Side-chain chemistry at a nanobody interface with ParE

The site on ParE, a plasmid stabilization system protein from Sphingobacteriaceae, posed a mixed chemical problem. Its strands displayed aromatic and aliphatic side chains that a binder could shield from water, while the surrounding loops offered charges and backbone groups that need polar partners when buried.

The target sequence: MSLSIFYTPTAKETLTAVYSFIEGKFGRHSADKFLLKAERTIAVVGKQPFLFRASAIDTQIRIALVTKQCSLFYLVRDSSVHLLFFWDNRQEPI

The starting nanobody (VHH): QWQLVESGGGLVQAGGSLRLSCTASGFTISRGVTGWYRQTAGNEREWVAFILNNGTTFYADSVKGRFTISRDNAKNTVYLQMNSLKPEDTAVYYCATFENKNNELTDYWGQGTPVTVSS

Backbone model:
């Protein structure tokens, strides 16, 4: 059965930031496609929380590729999945 | 080629502080997401903190308010300042950086630095 999905505040913030970045650089159509892929990826994560690769150190921290450039980091608990953050490699470092 | 080196671990009394360092060579640490993980004596692994390339930080509940992750781009280094240490913080601390390069997620990780907190 599907695990419960919980957004952290950082996951909400970073999803919005990636959407806005894509919209500004590549237009609304591209940003909307990203959002659809993110929603599909989150649904998959809830149903198959161990489908995507584990981090090298922590098997409960999983990393899903939403797009070729954007990853979703999430934590698997006994009965829930916690979305940690979205990360797009094209965003500028501070 | 590439390297991540952790340092700053050691023995400290409960209530004390340590600053761990994670220095990258062969790649730019600020282009990726860097996290600290720890493995306890019971072989439990848990994440501790992340810093994203844009500077956003994220902490596990067990360390919020006590630990601070930061980055010095000029030194190509990420730090973990650990304050108010408790015996349950005893673990080997690992640093890892994740970079999405050529549409592929690459992990860079170090050998770990042991931290012992005595009562």
């Amino acid at each position: 059965m599907s695990l419960s999905i919980f957004y952290t505040p950082t996951a909400k913030e970073t999803l919005t930031a990636v959407y806005s970045f894509i919209e500004g650089k590549f237009g609304r159509h591209s940003a909307d496609k990203f959002l659809l892929k993110a929603e599909r990826t989150i649904a998959v994560v809830g149903k198959q929380p161990f489908l995507f690769r584990a981090s090298a150190i922590d098997t409960q921290i999983r990393i899903a590729l939403v797009t070729k450039q954007c990853s979703l980091f999430y934590l698997v608990r006994d009965s829930s999945v916690h979305l940690l953050f979205f990360w797009d490699n094209r965003q500028e470092p501070i | 080629q590439w390297q991540l080196v952790e340092s700053g671990g050691g023995l400290v009394q409960a209530g004390g502080s340590l600053r761990l360092s994670c220095t990258a060579s062969g790649f730019t640490i600020s282009r990726g997401v860097t996290g600290w993980y720890r493995q306890t004596a019971g072989n439990e692994r848990e994440w501790v903190a992340f810093i994203l390339n844009n500077g956003t930080t994220f902490y596990a509940d067990s360390v919020k308010g006590r630990f601070t992750i930061s980055r010095d781009n000029a030194k190509n280094t990420v730090y973990l300042q650990m304050n108010s240490l408790k015996p349950e913080d005893t673990a080997v601390y690992y640093c890892a950086t994740f970079e999405n390069k050529n549409n592929e997620l690459t992990d860079y990780w170090g050998q770990g630095t042991p931290v012992t907190v005595s009562s």

All structures and binding outcomes described here were computed, and none was measured. Numbering is sequential along each chain and follows no antibody scheme.

In the starting model, the binder's V33, F50, L52 and F98 covered a strand patch formed by target I63, F73, F85 and W87. Its framework met the target loop around I57, and its N53, N100 and D107 made polar contacts with the loops. Each variant was built on the best design so far, called the baseline.

1. F50S+E99D was predicted to be detrimental to binding relative to the baseline, and was dropped. Binder F50, in CDR2, had rested on target F73 and F85, while E99, in CDR3, only grazed target W87. The variant could not be placed reliably. Trading a ring for a small hydroxyl probably cost hydrophobic packing, although the replacements were not separated.

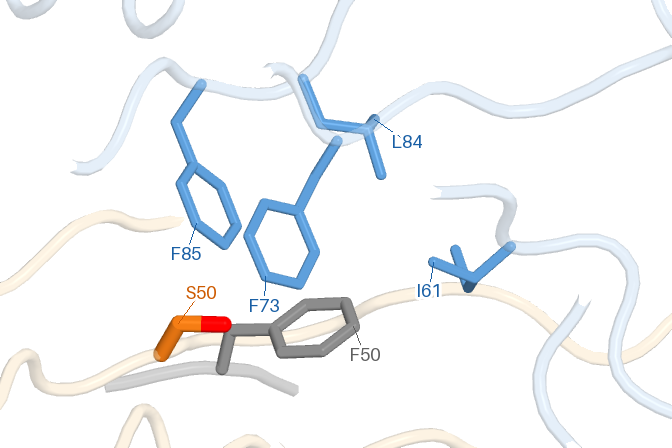
Binder F50S, with the old side chain gray, the new one orange, and target I61, F73, L84 and F85 blue. In every panel, a dashed line is a polar contact in that particular model; only those that persist from model to model count as bonds in the text.

2. Once S30Y was made, the modelled interaction was preserved, and the baseline stayed. Binder S30, in CDR1, had lain against target P93, whereas tyrosine found no lasting partner. That small loop contact apparently contributed little.

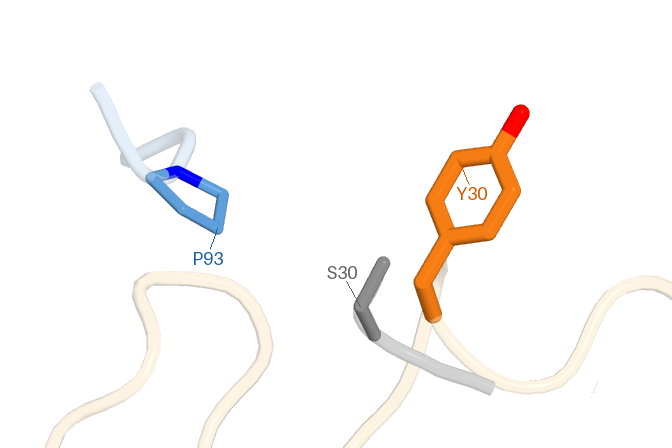
Binder S30Y beside target P93.

3. L52F+N53I made the nanobody a worse binder in the prediction and was not kept. In CDR2, L52 had touched target F85, and N53 had hydrogen-bonded to target W87 and the backbones of Q91 and I94. No dependable pose emerged. An isoleucine side chain cannot form hydrogen bonds, and phenylalanine may have crowded the strand, so either could have been responsible.

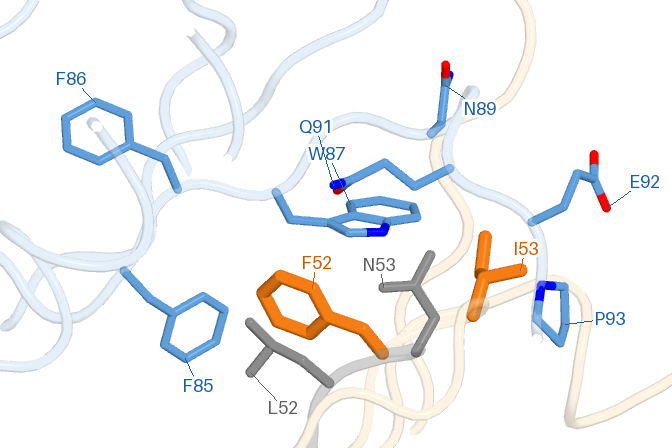
Binder L52F+N53I with target F85, W87, Q91 and their neighbors.

4. With F98Y, the binder was expected to hold the target more tightly, and this became the baseline. The CDR3 ring stayed against target I63 and F73, though its contact with S55 was absent from this model. A hydroxyl may suit the polar edge of a hydrophobic patch, but no new contact accounted for the gain.

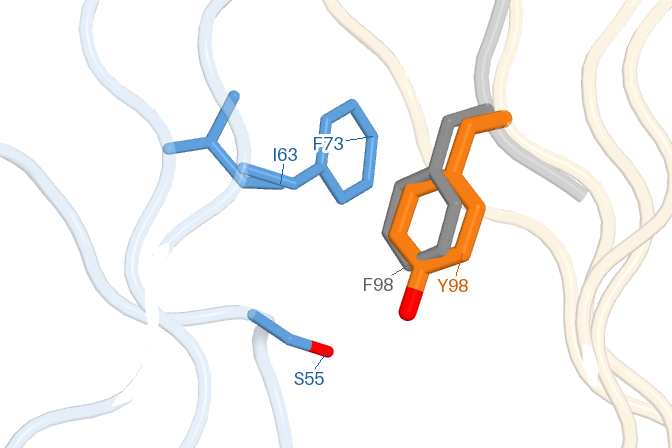
Binder F98Y among target S55, I63 and F73.

5. Where L52Y was made, predicted affinity slipped, so leucine stayed. Tyrosine retained target F85, reached W87 and hydrogen-bonded to the F86 backbone. Elsewhere, however, binder N53 and N73 lost their hydrogen bonds to target I94, and binder F58 left target T8. The larger ring seemed to gain local contacts by disturbing the fit around it.

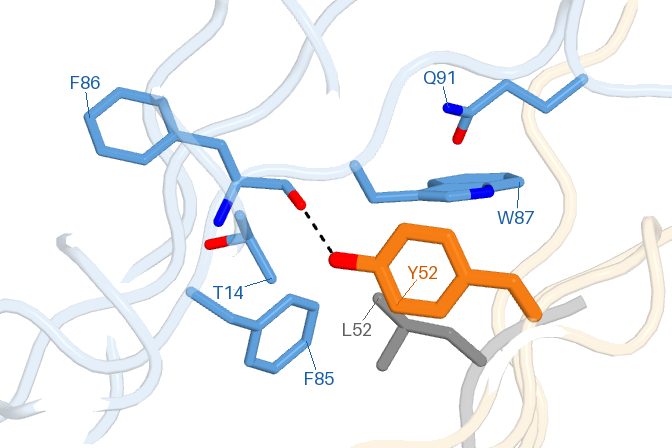
Binder L52Y with target T14, F85, F86, W87 and Q91.

6. G55S was computed to be neutral for binding and was not carried forward. This CDR2 position only brushed target I94 as either glycine or serine. Binder N73 lost its hydrogen bond to the I94 backbone, which suggested that this bond was dispensable.

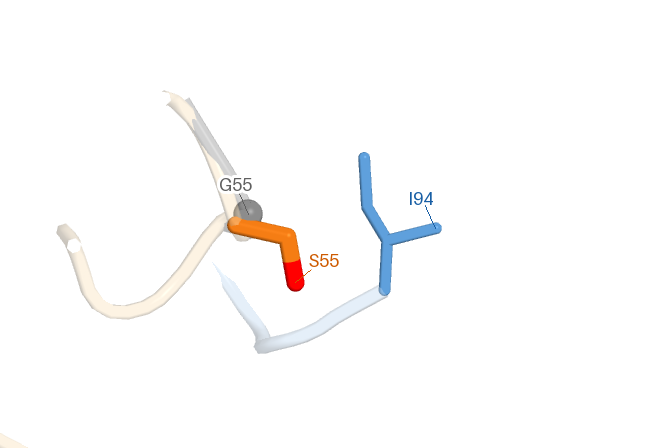
Binder G55S near target I94.

7. Once L52F+F58T was made, the predicted interaction was undermined, and the baseline stood. Binder L52 had met target F85, and F58, also in CDR2, had covered target T8, T10 and L84. The new pose was too uncertain to interpret. An aromatic residue at 52 had again accompanied a loss, which cast suspicion on it without clearing threonine.

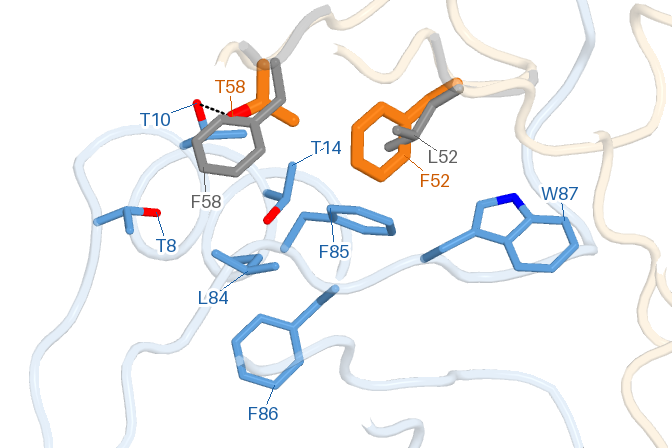
Binder L52F+F58T with target T8, T10, L84, F85 and nearby residues.

8. S30V+F50M made the modelled binding worse and was set aside. Binder S30 had touched target P93 and F50 had leaned on target F85, but the variant had no reliable placement. Since position 30 had tolerated tyrosine, the likelier cause was the exchange of a flat, rigid ring for flexible methionine.

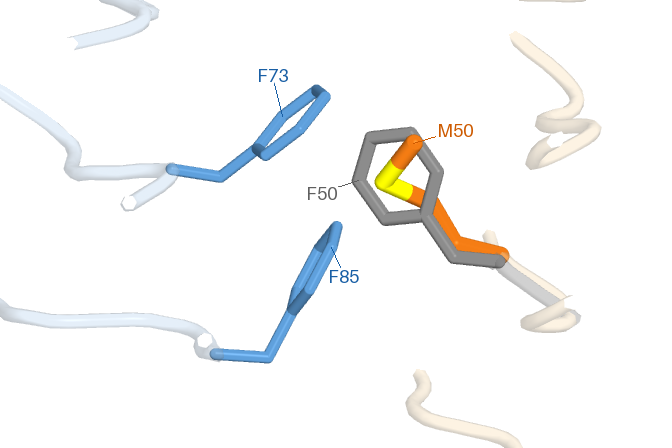
Binder F50M beside target F73 and F85.

9. With N53I+Y98W, the binder was predicted to hold the target far more loosely, and the pair was rejected. Binder N53 had bonded to target W87, Q91 and I94, while Y98 had sat on target I63 and F73. No trustworthy complex resulted. Lost side-chain hydrogen bonds at 53 and the bulk of an indole at 98 were both plausible causes.

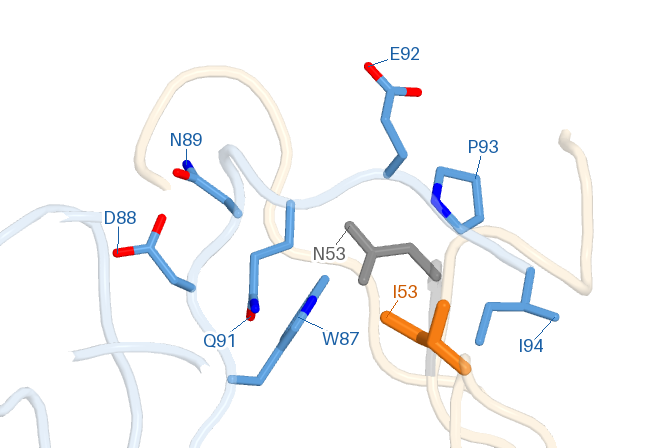
Binder N53I with target W87, Q91, I94 and neighboring residues.

10. Where S30G was made, computed affinity was preserved, leaving the baseline unchanged. Removing the binder's side chain reduced the contact with target P93 to a faint touch. Both a large residue and the smallest one had now been tolerated, as would be expected at an interface rim.

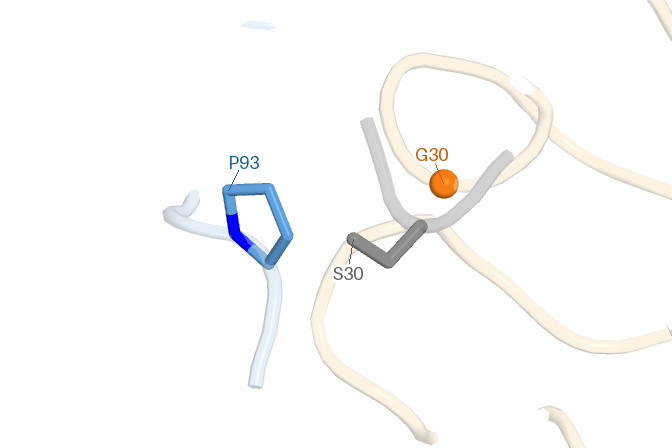
Binder S30G next to target P93.

11. V33W+E99I was predicted to be strongly detrimental to binding and was discarded. Binder V33, in CDR1, had fitted against target F85 and W87, whereas E99 had scarcely reached W87. The variant's pose was unresolved. Tryptophan probably overfilled a space suited to valine, although a contribution from isoleucine could not be excluded.

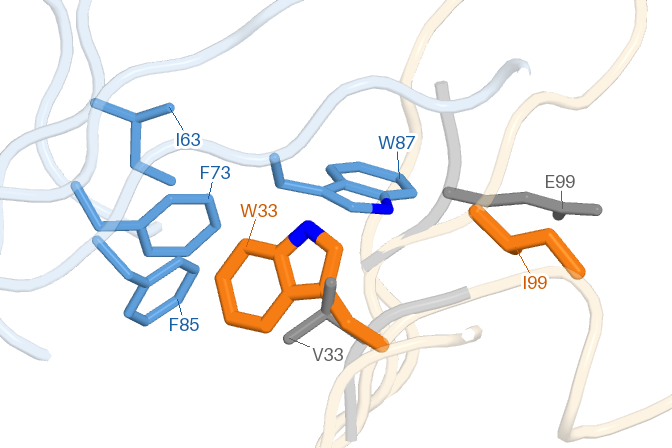
Binder V33W+E99I laid onto the earlier design's pose, with target I63, F73, F85 and W87.

12. Once F50I+Y98L was made, the modelled interaction was severely undermined, so both rings were retained. Binder F50 had covered target F85, and Y98 had covered I63 and F73. The new side chains could not be located with confidence. Both were still hydrophobic, which suggested that size and shape mattered at one or both positions.

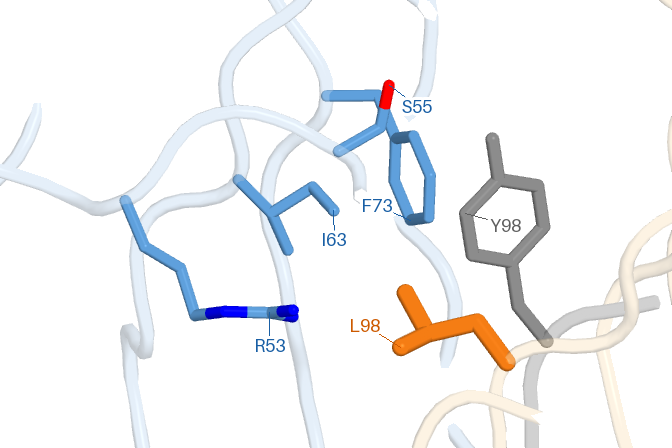
Binder Y98L among target R53, S55, I63 and F73.

13. L105K left predicted binding essentially unchanged and was not adopted. In CDR3, leucine had touched target I63 and made a backbone hydrogen bond to R53; lysine lay against target L65 instead. Binder L52 and Y98 gained contact with target W87, and Y98 bonded to target S71, while binder N100 lost its packing against target N89. These shifts appeared to cancel.

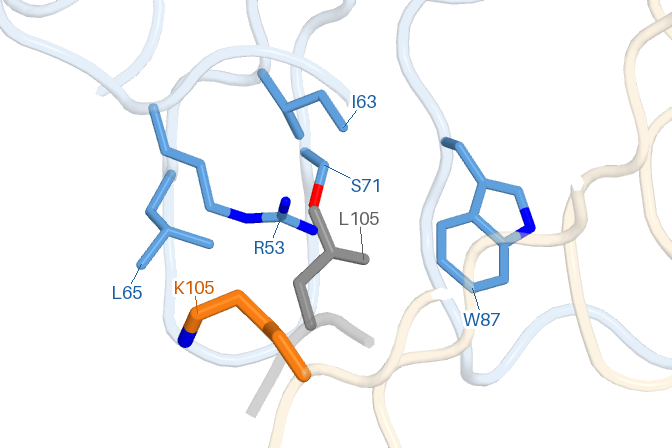
Binder L105K with target R53, I63, L65, S71 and W87.

14. With G55M, the nanobody was expected to bind as before, and glycine stayed. Glycine had skimmed target I94, and methionine made no consistent contact. Binder N53 lost its backbone bond to I94, and binder F58 moved from target T8 and L84 to F85. CDR2 seemed able to absorb this rearrangement.

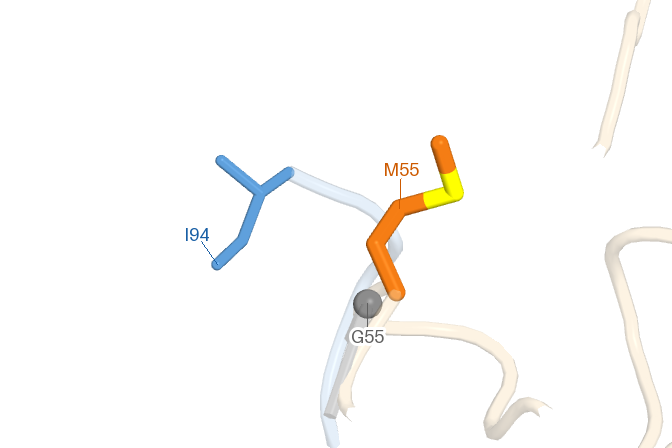
Binder G55M near target I94.

15. Where D107T was made, predicted affinity held level, and the baseline remained. The CDR3 aspartate had formed a salt bridge with target R53 and a hydrogen bond to the A56 backbone. Threonine hydrogen-bonded to R53 and rested against A56, so a neutral polar group appeared to be an adequate substitute for the charge.

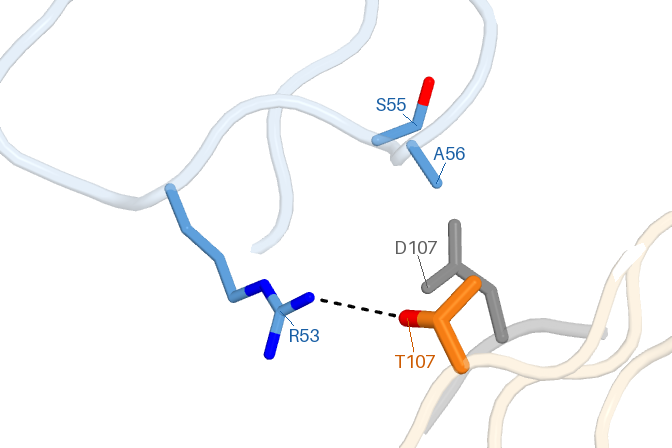
Binder D107T with target R53, S55 and A56.

16. F58V was computed to be highly beneficial for binding and entered the baseline. The binder's phenylalanine had spanned target T8, T10 and L84; valine kept T10 and met F85. A compact, branched side chain may have let CDR2 settle better between the target's helix and strand. Reaching F85 was unlikely to be the whole explanation, since phenylalanine had done so in variant 14 without benefit.

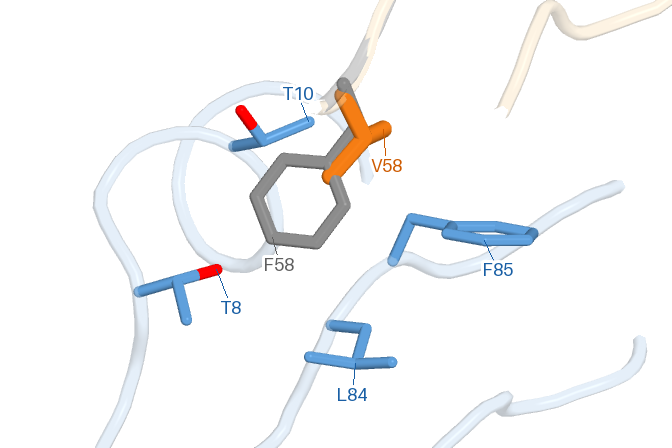
Binder F58V among target T8, T10, L84 and F85.

17. Once Y98I+N100S was made, the predicted interaction was preserved, and neither replacement was kept. Isoleucine maintained packing with target I63 and F73 but lacked the hydrogen bond to S55 that tyrosine made in this baseline. Serine, further along CDR3, still bonded to target N89 but gave up asparagine's contacts with K68 and W87. Binder V33 gained target F73, perhaps in compensation. In this setting, a ring at 98 was not essential.

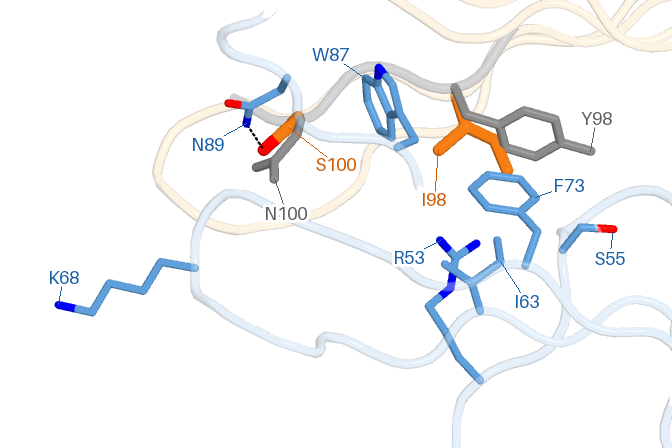
Binder Y98I+N100S with target residues including S55, I63, K68, F73, W87 and N89.

18. G32P made the nanobody bind worse in the model and was dropped. Both residues at this CDR1 position only grazed target W87, and the contacts changed farther away. Binder Y37 and R45 left target I57, and Y37 also left D58, while binder Y37 and Y98 gained bonds to target S55 and binder E44 met D58. Proline's restricted backbone may have shifted how the whole domain sat.

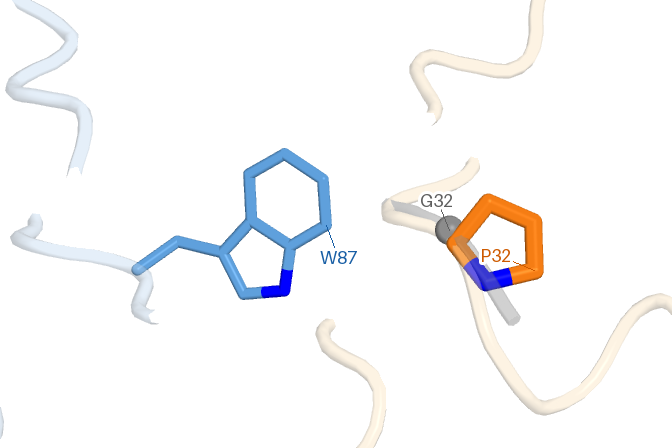
Binder G32P beside target W87.

19. With E99L+N103G, the binder was predicted to hold the target more tightly, and the pair joined the baseline. Position 99 still hardly touched target W87. At 103, also in CDR3, packing against target K68 gave way to a hydrogen bond between the two backbones, although binder N53 and R71 lost their bonds to target I94. Glycine's flexibility may have allowed the new bond, but neither replacement was tested alone.

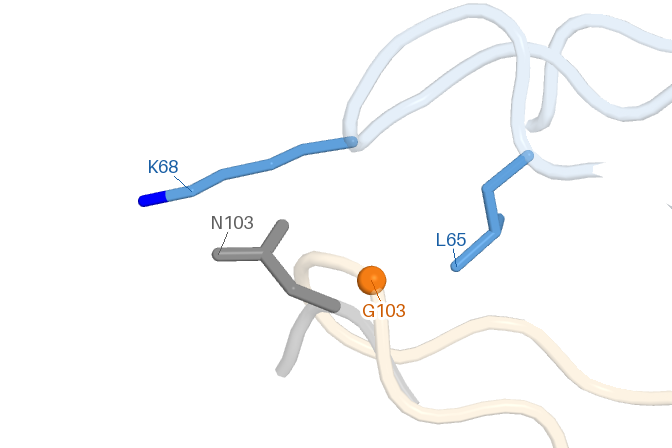
Binder N103G with target L65 and K68.

The best design overall carried F58V+F98Y+E99L+N103G and was predicted to bind far better than the start.

Its sequence: QWQLVESGGGLVQAGGSLRLSCTASGFTISRGVTGWYRQTAGNEREWVAFILNNGTTVYADSVKGRFTISRDNAKNTVYLQMNSLKPEDTAVYYCATYLNKNGELTDYWGQGTPVTVSS

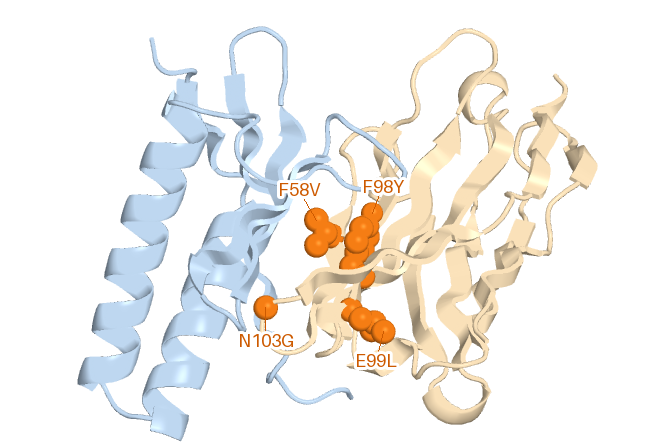
The whole final complex, with the target pale blue, the binder pale orange and the side chains that differ from the start as orange spheres.

Taken together, the predictions favored a closely fitted hydrophobic cover for target I63, F73, F85 and W87. On the binder, this meant compact valines at 33 and 58, phenylalanine at 50, leucine at 52 and tyrosine at 98, although isoleucine served at 98 alongside N100S. The clearest evidence came from the single replacements at 52, 58 and 98, since the preferences at 33 and 50 rested on pairs.

Around that cover, the favored design supplied hydrogen bonds: binder N53 to target W87 and the nearby loop backbone, binder N100 to target K68 and N89, and binder G103, introduced with L99, to the K68 backbone. Target R53 accepted either aspartate or threonine at binder position 107. Binder positions 30, 55 and 105 tolerated the replacements tried without benefiting from them.

The predictions argued against an aromatic ring at binder position 52 and proline at 32 and, less directly, against tryptophan at 33, removal of the ring at 50 and a nonpolar residue at 53. They favored side chains sized to fit the target's strands, with polar partners for the loops around them.